# Antibody Fv mutants against a Ner winged helix-turn-helix domain

Target, a Ner winged helix-turn-helix DNA-binding domain-containing protein from Alphaproteobacteria: MARTADMVPAEIRFRLNSKGLTFADVDRAYGLKDGTARKAARQPHIDGELAIAEMLSCSPRELWPSRFGVGGKRLKPQPVKNYTDPPRLSHRQKQRAA

Starting Fv, numbered sequentially along each of its heavy and light chains: VH: QVQLQESGPGLVAPSQSLSITCTVSGFPLTLHHMNWVRQPPGKGLEWLGMIRHDGKTVYNSALKSRLSISKDNSKSQVFLKMNSLHTDDTARYYCARLSMGAPRYWGQGTTLTVSS VL: DIVLTQSPASLSASVGETVTITCRASGNVDYELAWYQQKQGKSPQLLVYYTNRLADGVPSRFSGSGSGTQYSLKINSLQPEDFGSYYCQHSYSYPYTFGGGTKLEIK

Predicted starting complex, target first:
Amino acid sequence: MARTADMVPAEIRFRLNSKGLTFADVDRAYGLKDGTARKAARQPHIDGELAIAEMLSCSPRELWPSRFGVGGKRLKPQPVKNYTDPPRLSHRQKQRAA
Amino acid sequence: QVQLQESGPGLVAPSQSLSITCTVSGFPLTLHHMNWVRQPPGKGLEWLGMIRHDGKTVYNSALKSRLSISKDNSKSQVFLKMNSLHTDDTARYYCARLSMGAPRYWGQGTTLTVSS
Amino acid sequence: DIVLTQSPASLSASVGETVTITCRASGNVDYELAWYQQKQGKSPQLLVYYTNRLADGVPSRFSGSGSGTQYSLKINSLQPEDFGSYYCQHSYSYPYTFGGGTKLEIK
């Protein structure tokens, strides 16, 4: 069954951690700039998405269905909502307009 | 620096077994998937299988009954074993590290000739 | 198994020309398609991954496109060092498979 919503960053981190991996480990393994995998979990970044998905043995569309279109085509541009943090986190970021 | 080097017997008789070693440096096998690919003389590339960072293996379905891939993380070595060799198994054998869905870093390959 | 059919099997072109090589998959590969260049006697070199992402160090005259079952590699302004064989490869499902190859000869 295909996902209808993107996996939240906390779930991605949990799955990596269950394999003994951190976002930093993904960056190092794939030669990505520091912070890339963590950014990809929250916002569109194709190389970070591919690296995380490979580490988790799945496709990037399984993790972030909203970032891809017909035939697996990477959306460009992405929907605007994909560039913003999720609203109303439990310790929410400062000063978000609701 | 990522380096991969294959070593093998060169010449083997039919019906015998092949053992090829891929020795790597510059990266840990615990974080990367490793592929084996072969190329018969003058022909295209054929994927043989993969050993994942966690040690699970996947094989080319046509060759599965004859293939075994294993690794030793501490020695930075990946092993390909193939039984019941035929002359059709004559090829150059490569190991390659997967990156983002593609075997990206390749060794130079080692040639296996199966001949009586 | 997903079969990748490349076309043409061989082609000749002059320096400065633009060429396109196609790869047709027997089933959807969902953008998980790579391209390699192989010069005679050498290991394959990755050019493009995930349909249209250039590998590090690959000249921008190479570009990939496609979706679903149909993909292409385009080489603009062909250079003498571009001759050799080209292969597509998918990672959508196991087993991974390669196309049959395209031999590019420079006139």

All structures were modeled, and every verdict on binding is a prediction drawn from them rather than a measurement.

## 1. Light Y50 and R53

With light Y50->R and R53->H, the mutant scored far below the starting design. The tyrosine had covered target I46, L50, P60 and F68, while the arginine had formed a salt bridge with target D47. No reliable pose emerged, so the loss of these CDR-L2 contacts was only a likely cause.

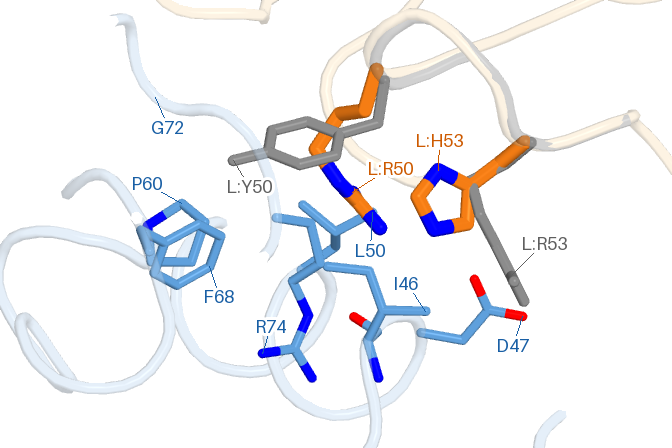
Light Y50->R and R53->H, overlaid on the earlier pose near target I46, D47, L50 and F68, with old side chains gray, new ones orange and target residues blue. In every panel, a dashed line is a polar contact in that particular model; the description keeps to bonds found in a majority of the models.

## 2. Heavy H33 and light Y31

Heavy H33->Y with light Y31->L scored about level with the incumbent, still the starting design. Heavy Y33 kept the hydrogen bond to the target E54 backbone and added one to S57. Light L31 touched target R74 instead of G72 and K73, so gains and losses may have canceled.

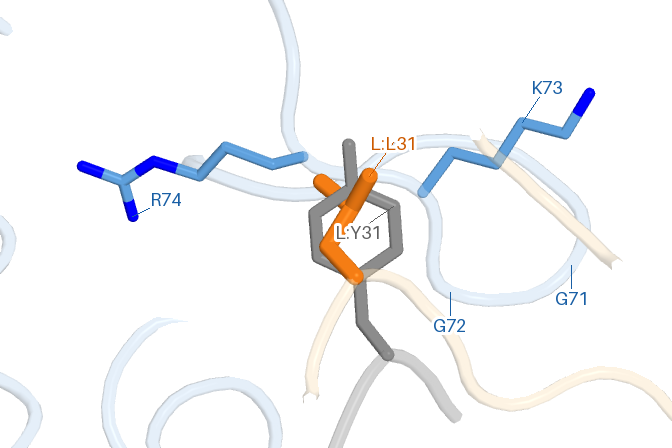
Light Y31->L beside target G72, K73 and R74.

## 3. Light Y31 and E32

Pairing light Y31->F with E32->P put the mutant far below the incumbent. The glutamate had only grazed target S59, but proline restricts the backbone and may have distorted CDR-L1. Without a trustworthy pose, the cause stayed uncertain.

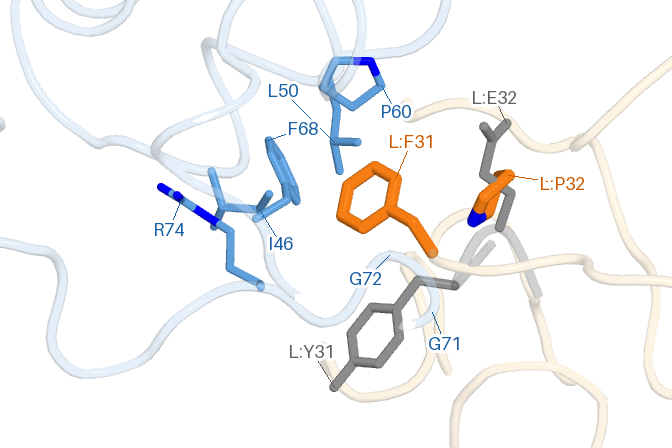
Light Y31->F and E32->P, overlaid on the earlier pose near target F68, G72 and R74.

## 4. Heavy L31 and light Y49

The mutant carrying heavy L31->P and light Y49->L scored far below the incumbent and could not be placed with confidence. Heavy L31 had rested against target A29. Light Y49, a framework residue, had touched target L50 and hydrogen-bonded to D47, a bond leucine cannot make. Either swap could have been responsible.

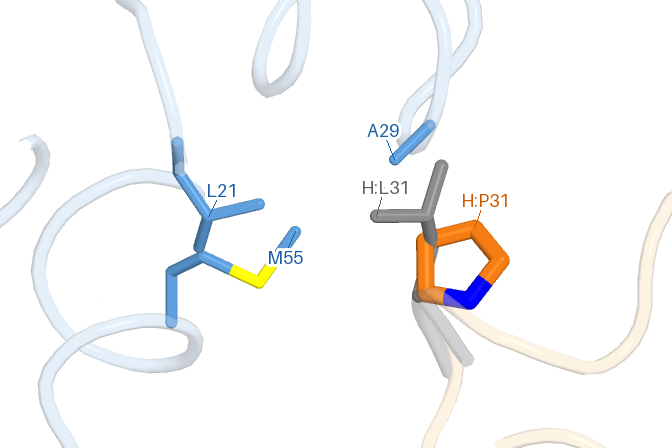
Heavy L31->P, overlaid on the earlier pose near target L21, A29 and M55.

## 5. Heavy M100 and light N52

Heavy M100->L with light N52->D scored above the incumbent and replaced it. In CDR-H3, leucine kept methionine's contacts with target Y30, D47, L50 and E54 and also reached A51. Light position 52, previously without a steady partner, gained a salt bridge to target K76. Both tighter packing and the new charge pair could have helped.

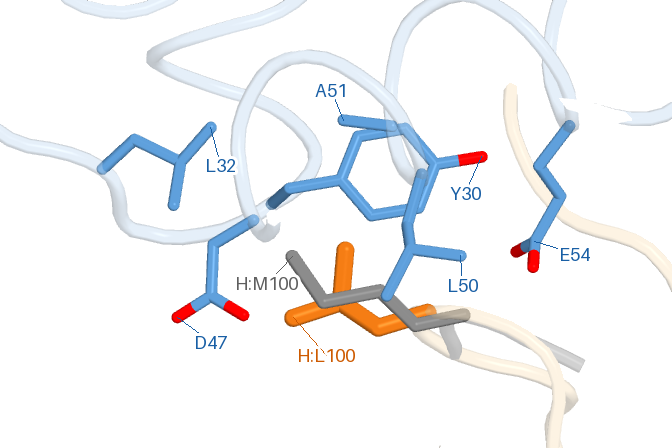
Heavy M100->L among target Y30, D47, L50, A51 and E54.

## 6. Light Y31

Light Y31->E left the score about unchanged, and the incumbent stayed. The ring's packing along target G72, K73 and R74 gave way to a salt bridge with K76, while light E32 paired with target R61. This basic stretch seemed to accept charge pairing in place of aromatic contact.

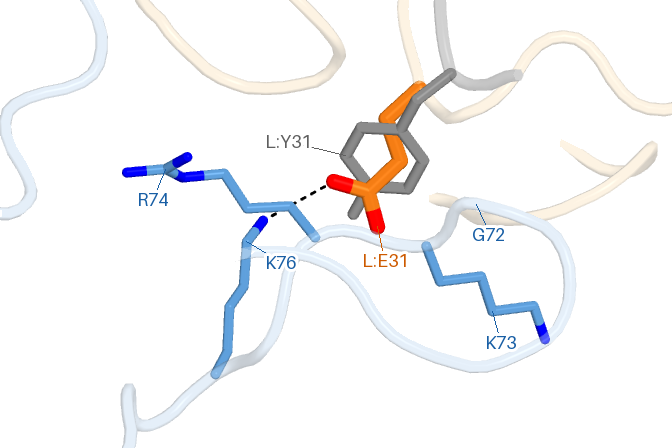
Light Y31->E near target G72, K73, R74 and K76.

## 7. Heavy G101

Heavy G101->N scored above the incumbent and was carried forward. Asparagine preserved glycine's backbone hydrogen bond to target E54 and added a side chain against L50. The gain probably came from covering more of that helix without disturbing the existing bond.

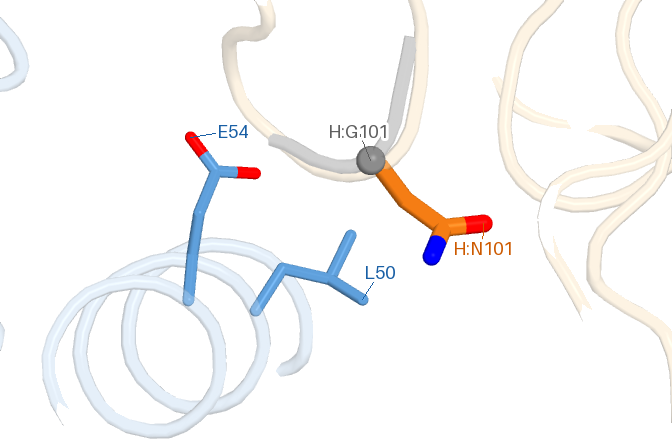
Heavy G101->N beside target L50 and E54.

## 8. Light Y50

On its own, light Y50->Q scored far below the incumbent. Glutamine still touched target L50 but lost I46 and F68, and two CDR-L1 contacts also disappeared. This hydrophobic patch appeared to need a broad ring, consistent with mutant 1.

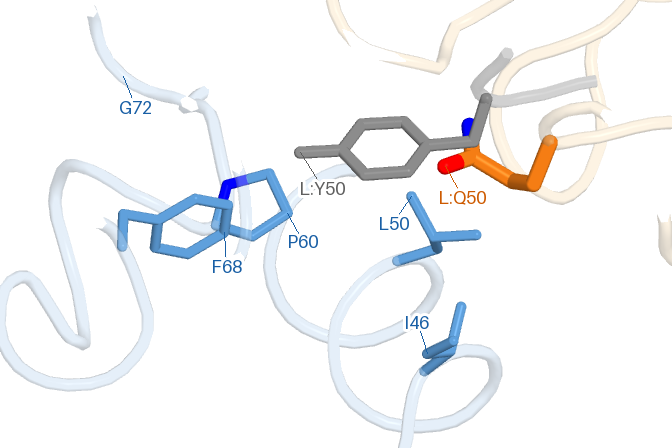
Light Y50->Q facing target I46, L50 and F68.

## 9. Heavy L100

Heavy L100->I dropped the mutant far below the incumbent. Isoleucine retained target Y30, L50 and the backbone bond to E54, but lost D47 and A51. Because the two residues are isomers, shape was the likely problem: branching next to the backbone seemed to fill this site poorly.

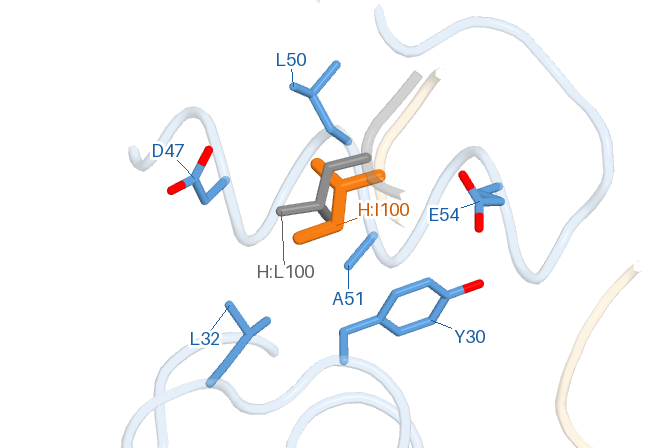
Heavy L100->I among target Y30, D47, L50 and A51.

## 10. Heavy R52 and R97

Together, heavy R52->Q and R97->S scored below the incumbent. Position 52 lost its hydrogen bond to target S57, and position 97 its faint contact with A29. The pose shifted, separating heavy L98 from target E54 and breaking the bond from heavy H53 to the target M55 backbone. That rearrangement may have mattered more than either local loss.

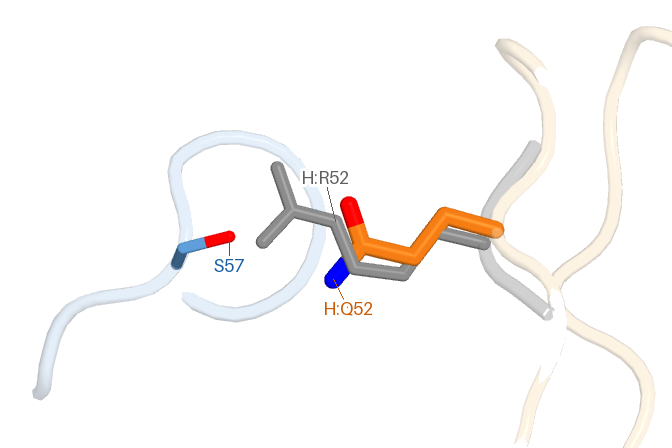
Heavy R52->Q near target S57, with the old binder overlaid on the new pose.

## 11. Heavy S99

The heavy S99->Y mutant scored far below the incumbent. Serine had only brushed target Y30 and E54, whereas tyrosine lay against Y30 and hydrogen-bonded to its backbone. However, heavy N101 lost target L50 and heavy L31 lost target L21, suggesting that the bulky ring displaced its neighbors.

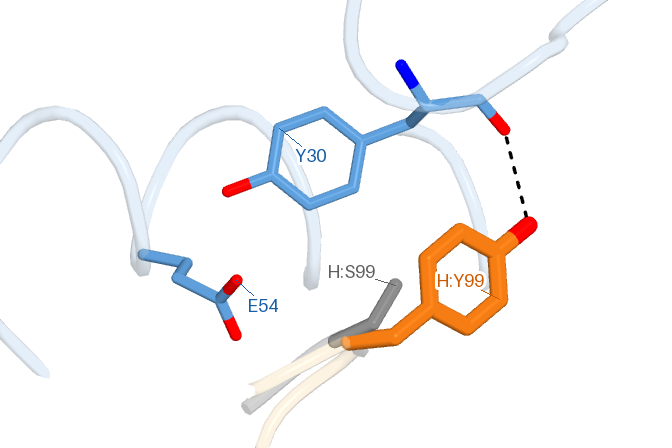
Heavy S99->Y beside target Y30 and E54.

## 12. Heavy R97 and L98

Combining heavy R97->L and L98->E gave a score far below the incumbent's. Heavy L98 had leaned on target E54, and glutamate put a second negative charge there. Repulsion was a plausible cause, although position 97 also lost its slight contact with target A29 and the swaps were never separated.

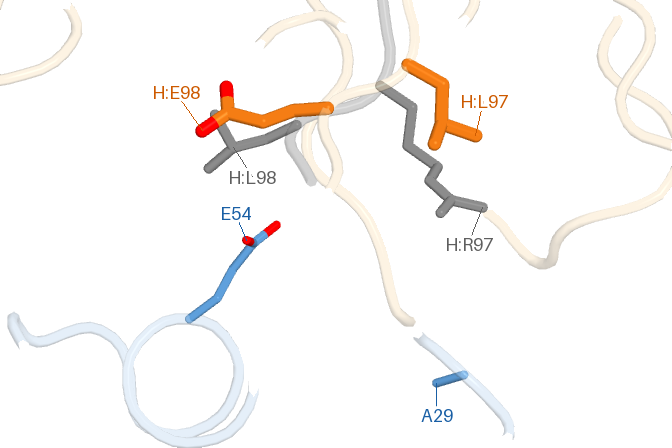
Heavy R97->L and L98->E near target A29 and E54.

## 13. Heavy R52

Heavy R52->H scored about even with the incumbent and was not kept. Histidine merely skimmed target S57, to which arginine had hydrogen-bonded. That CDR-H2 bond therefore looked dispensable, and its loss alone was unlikely to explain mutant 10.

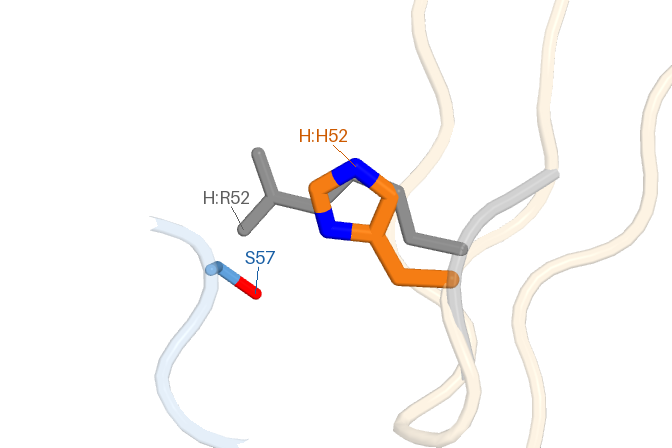
Heavy R52->H near target S57.

## 14. Light D30 and Y31

Light D30->A with Y31->W scored above the incumbent and took its place. Alanine stayed against target G72 but gave up the hydrogen bond to its backbone and the salt bridge to R61. Tryptophan spanned target K73, R74 and K76, and light N28 gained a bond to the target G71 backbone. A large ring suits long basic side chains, though neither swap was tested alone.

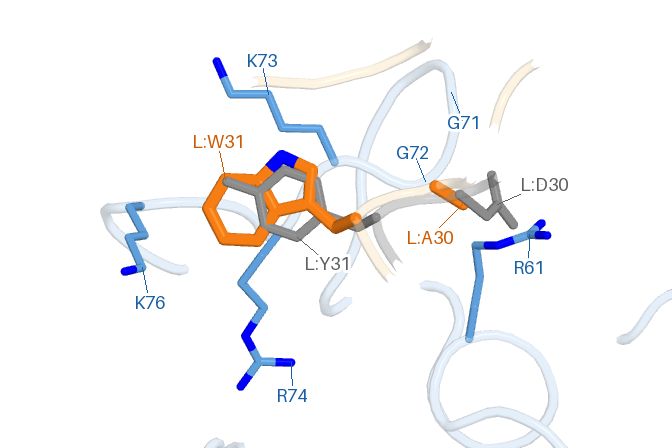
Light D30->A and Y31->W near target R61, G72, K73, R74 and K76.

## 15. Heavy R52 and L100

Heavy R52->Y plus L100->I scored below the incumbent. Tyrosine made fuller contact with target S57, while isoleucine again lost D47 and A51. Given mutant 9, the isoleucine was the likelier liability.

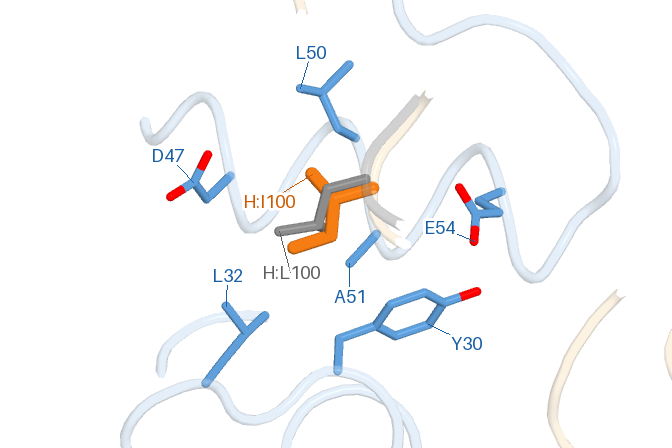
Heavy L100->I near target D47, L50, A51 and E54.

## 16. Heavy H33 and light Y92

With heavy H33->Y and light Y92->R, the score roughly matched the incumbent's, and neither swap was kept. Heavy Y33 held on to target E54 and again bonded to S57. In CDR-L3, arginine brought a positive charge close to target R61, which tyrosine had scarcely touched. The effects may have offset each other, or both may have been small.

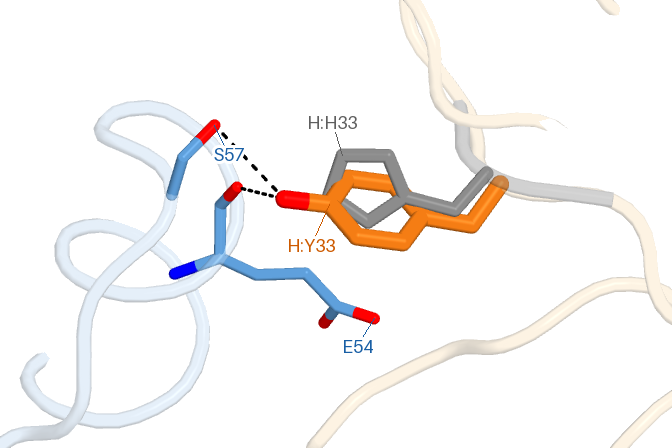
Heavy H33->Y beside target E54 and S57.

## 17. Heavy L31 and L100

The pair heavy L31->F and L100->I scored below the incumbent. Phenylalanine kept target L21 and traded M55 for A29. Isoleucine once more missed target D47 and A51, which probably accounted for the drop and obscured any effect of the ring.

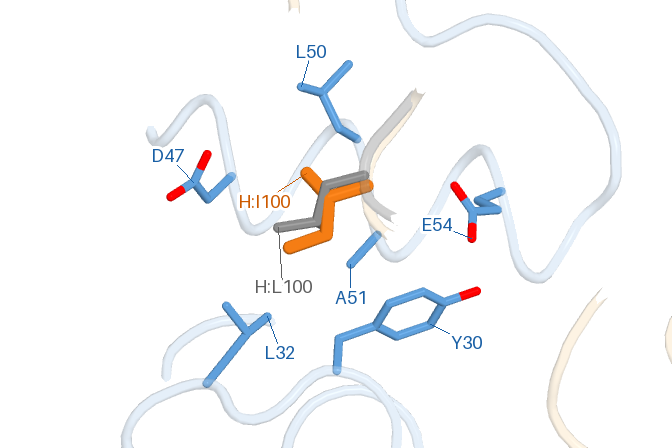
Heavy L100->I within reach of target Y30, L50 and E54.

## 18. Light A30

Light A30->F scored on a par with the incumbent, which remained. The ring extended the contact from target G72 to G71 and R61, but light N28 lost its bond to target G71 and light W31 lost target K76. The extra bulk seemed only to redistribute contacts.

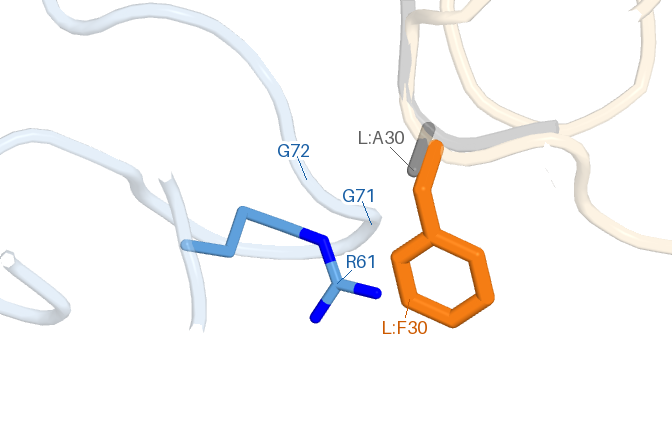
Light A30->F beside target R61, G71 and G72.

## The final design

Mutant 14 was the best overall and scored far above the start, with a confidently modeled interface. It carried heavy M100->L and G101->N with light D30->A, Y31->W and N52->D.

Final Fv: VH: QVQLQESGPGLVAPSQSLSITCTVSGFPLTLHHMNWVRQPPGKGLEWLGMIRHDGKTVYNSALKSRLSISKDNSKSQVFLKMNSLHTDDTARYYCARLSLNAPRYWGQGTTLTVSS VL: DIVLTQSPASLSASVGETVTITCRASGNVAWELAWYQQKQGKSPQLLVYYTDRLADGVPSRFSGSGSGTQYSLKINSLQPEDFGSYYCQHSYSYPYTFGGGTKLEIK

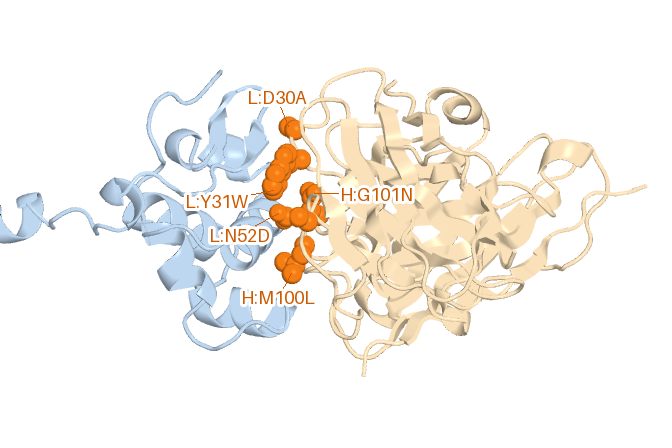
The final complex, with the target pale blue, the binder pale orange and side chains that differ from the start as orange spheres.

## What the predictions favored

The interface centered on the target helix bearing I46, D47, L50, A51 and E54. The predictions favored leucine at heavy 100, asparagine at heavy 101 and tyrosine at light 50 to cover it and the neighboring Y30 and F68. The best design also kept heavy L98 against target E54, heavy H33 and H53 bonded to the backbone of target E54 and M55, and light Y49 and R53 paired with target D47.

Along target K73, R74 and K76, the favored combination was tryptophan at light 31, alanine at light 30 and aspartate at light 52, although each arrived with another swap. Light 30 and 31 and heavy 33 and 52 all appeared to tolerate some variety.

The predictions argued against isoleucine at heavy 100, a bulky ring at heavy 99 and glutamine at light 50. On evidence from paired swaps only, they also discouraged arginine at light 50, an acid at heavy 98 and proline at heavy 31 or light 32. New contacts tended not to pay when they cost existing ones around target L50.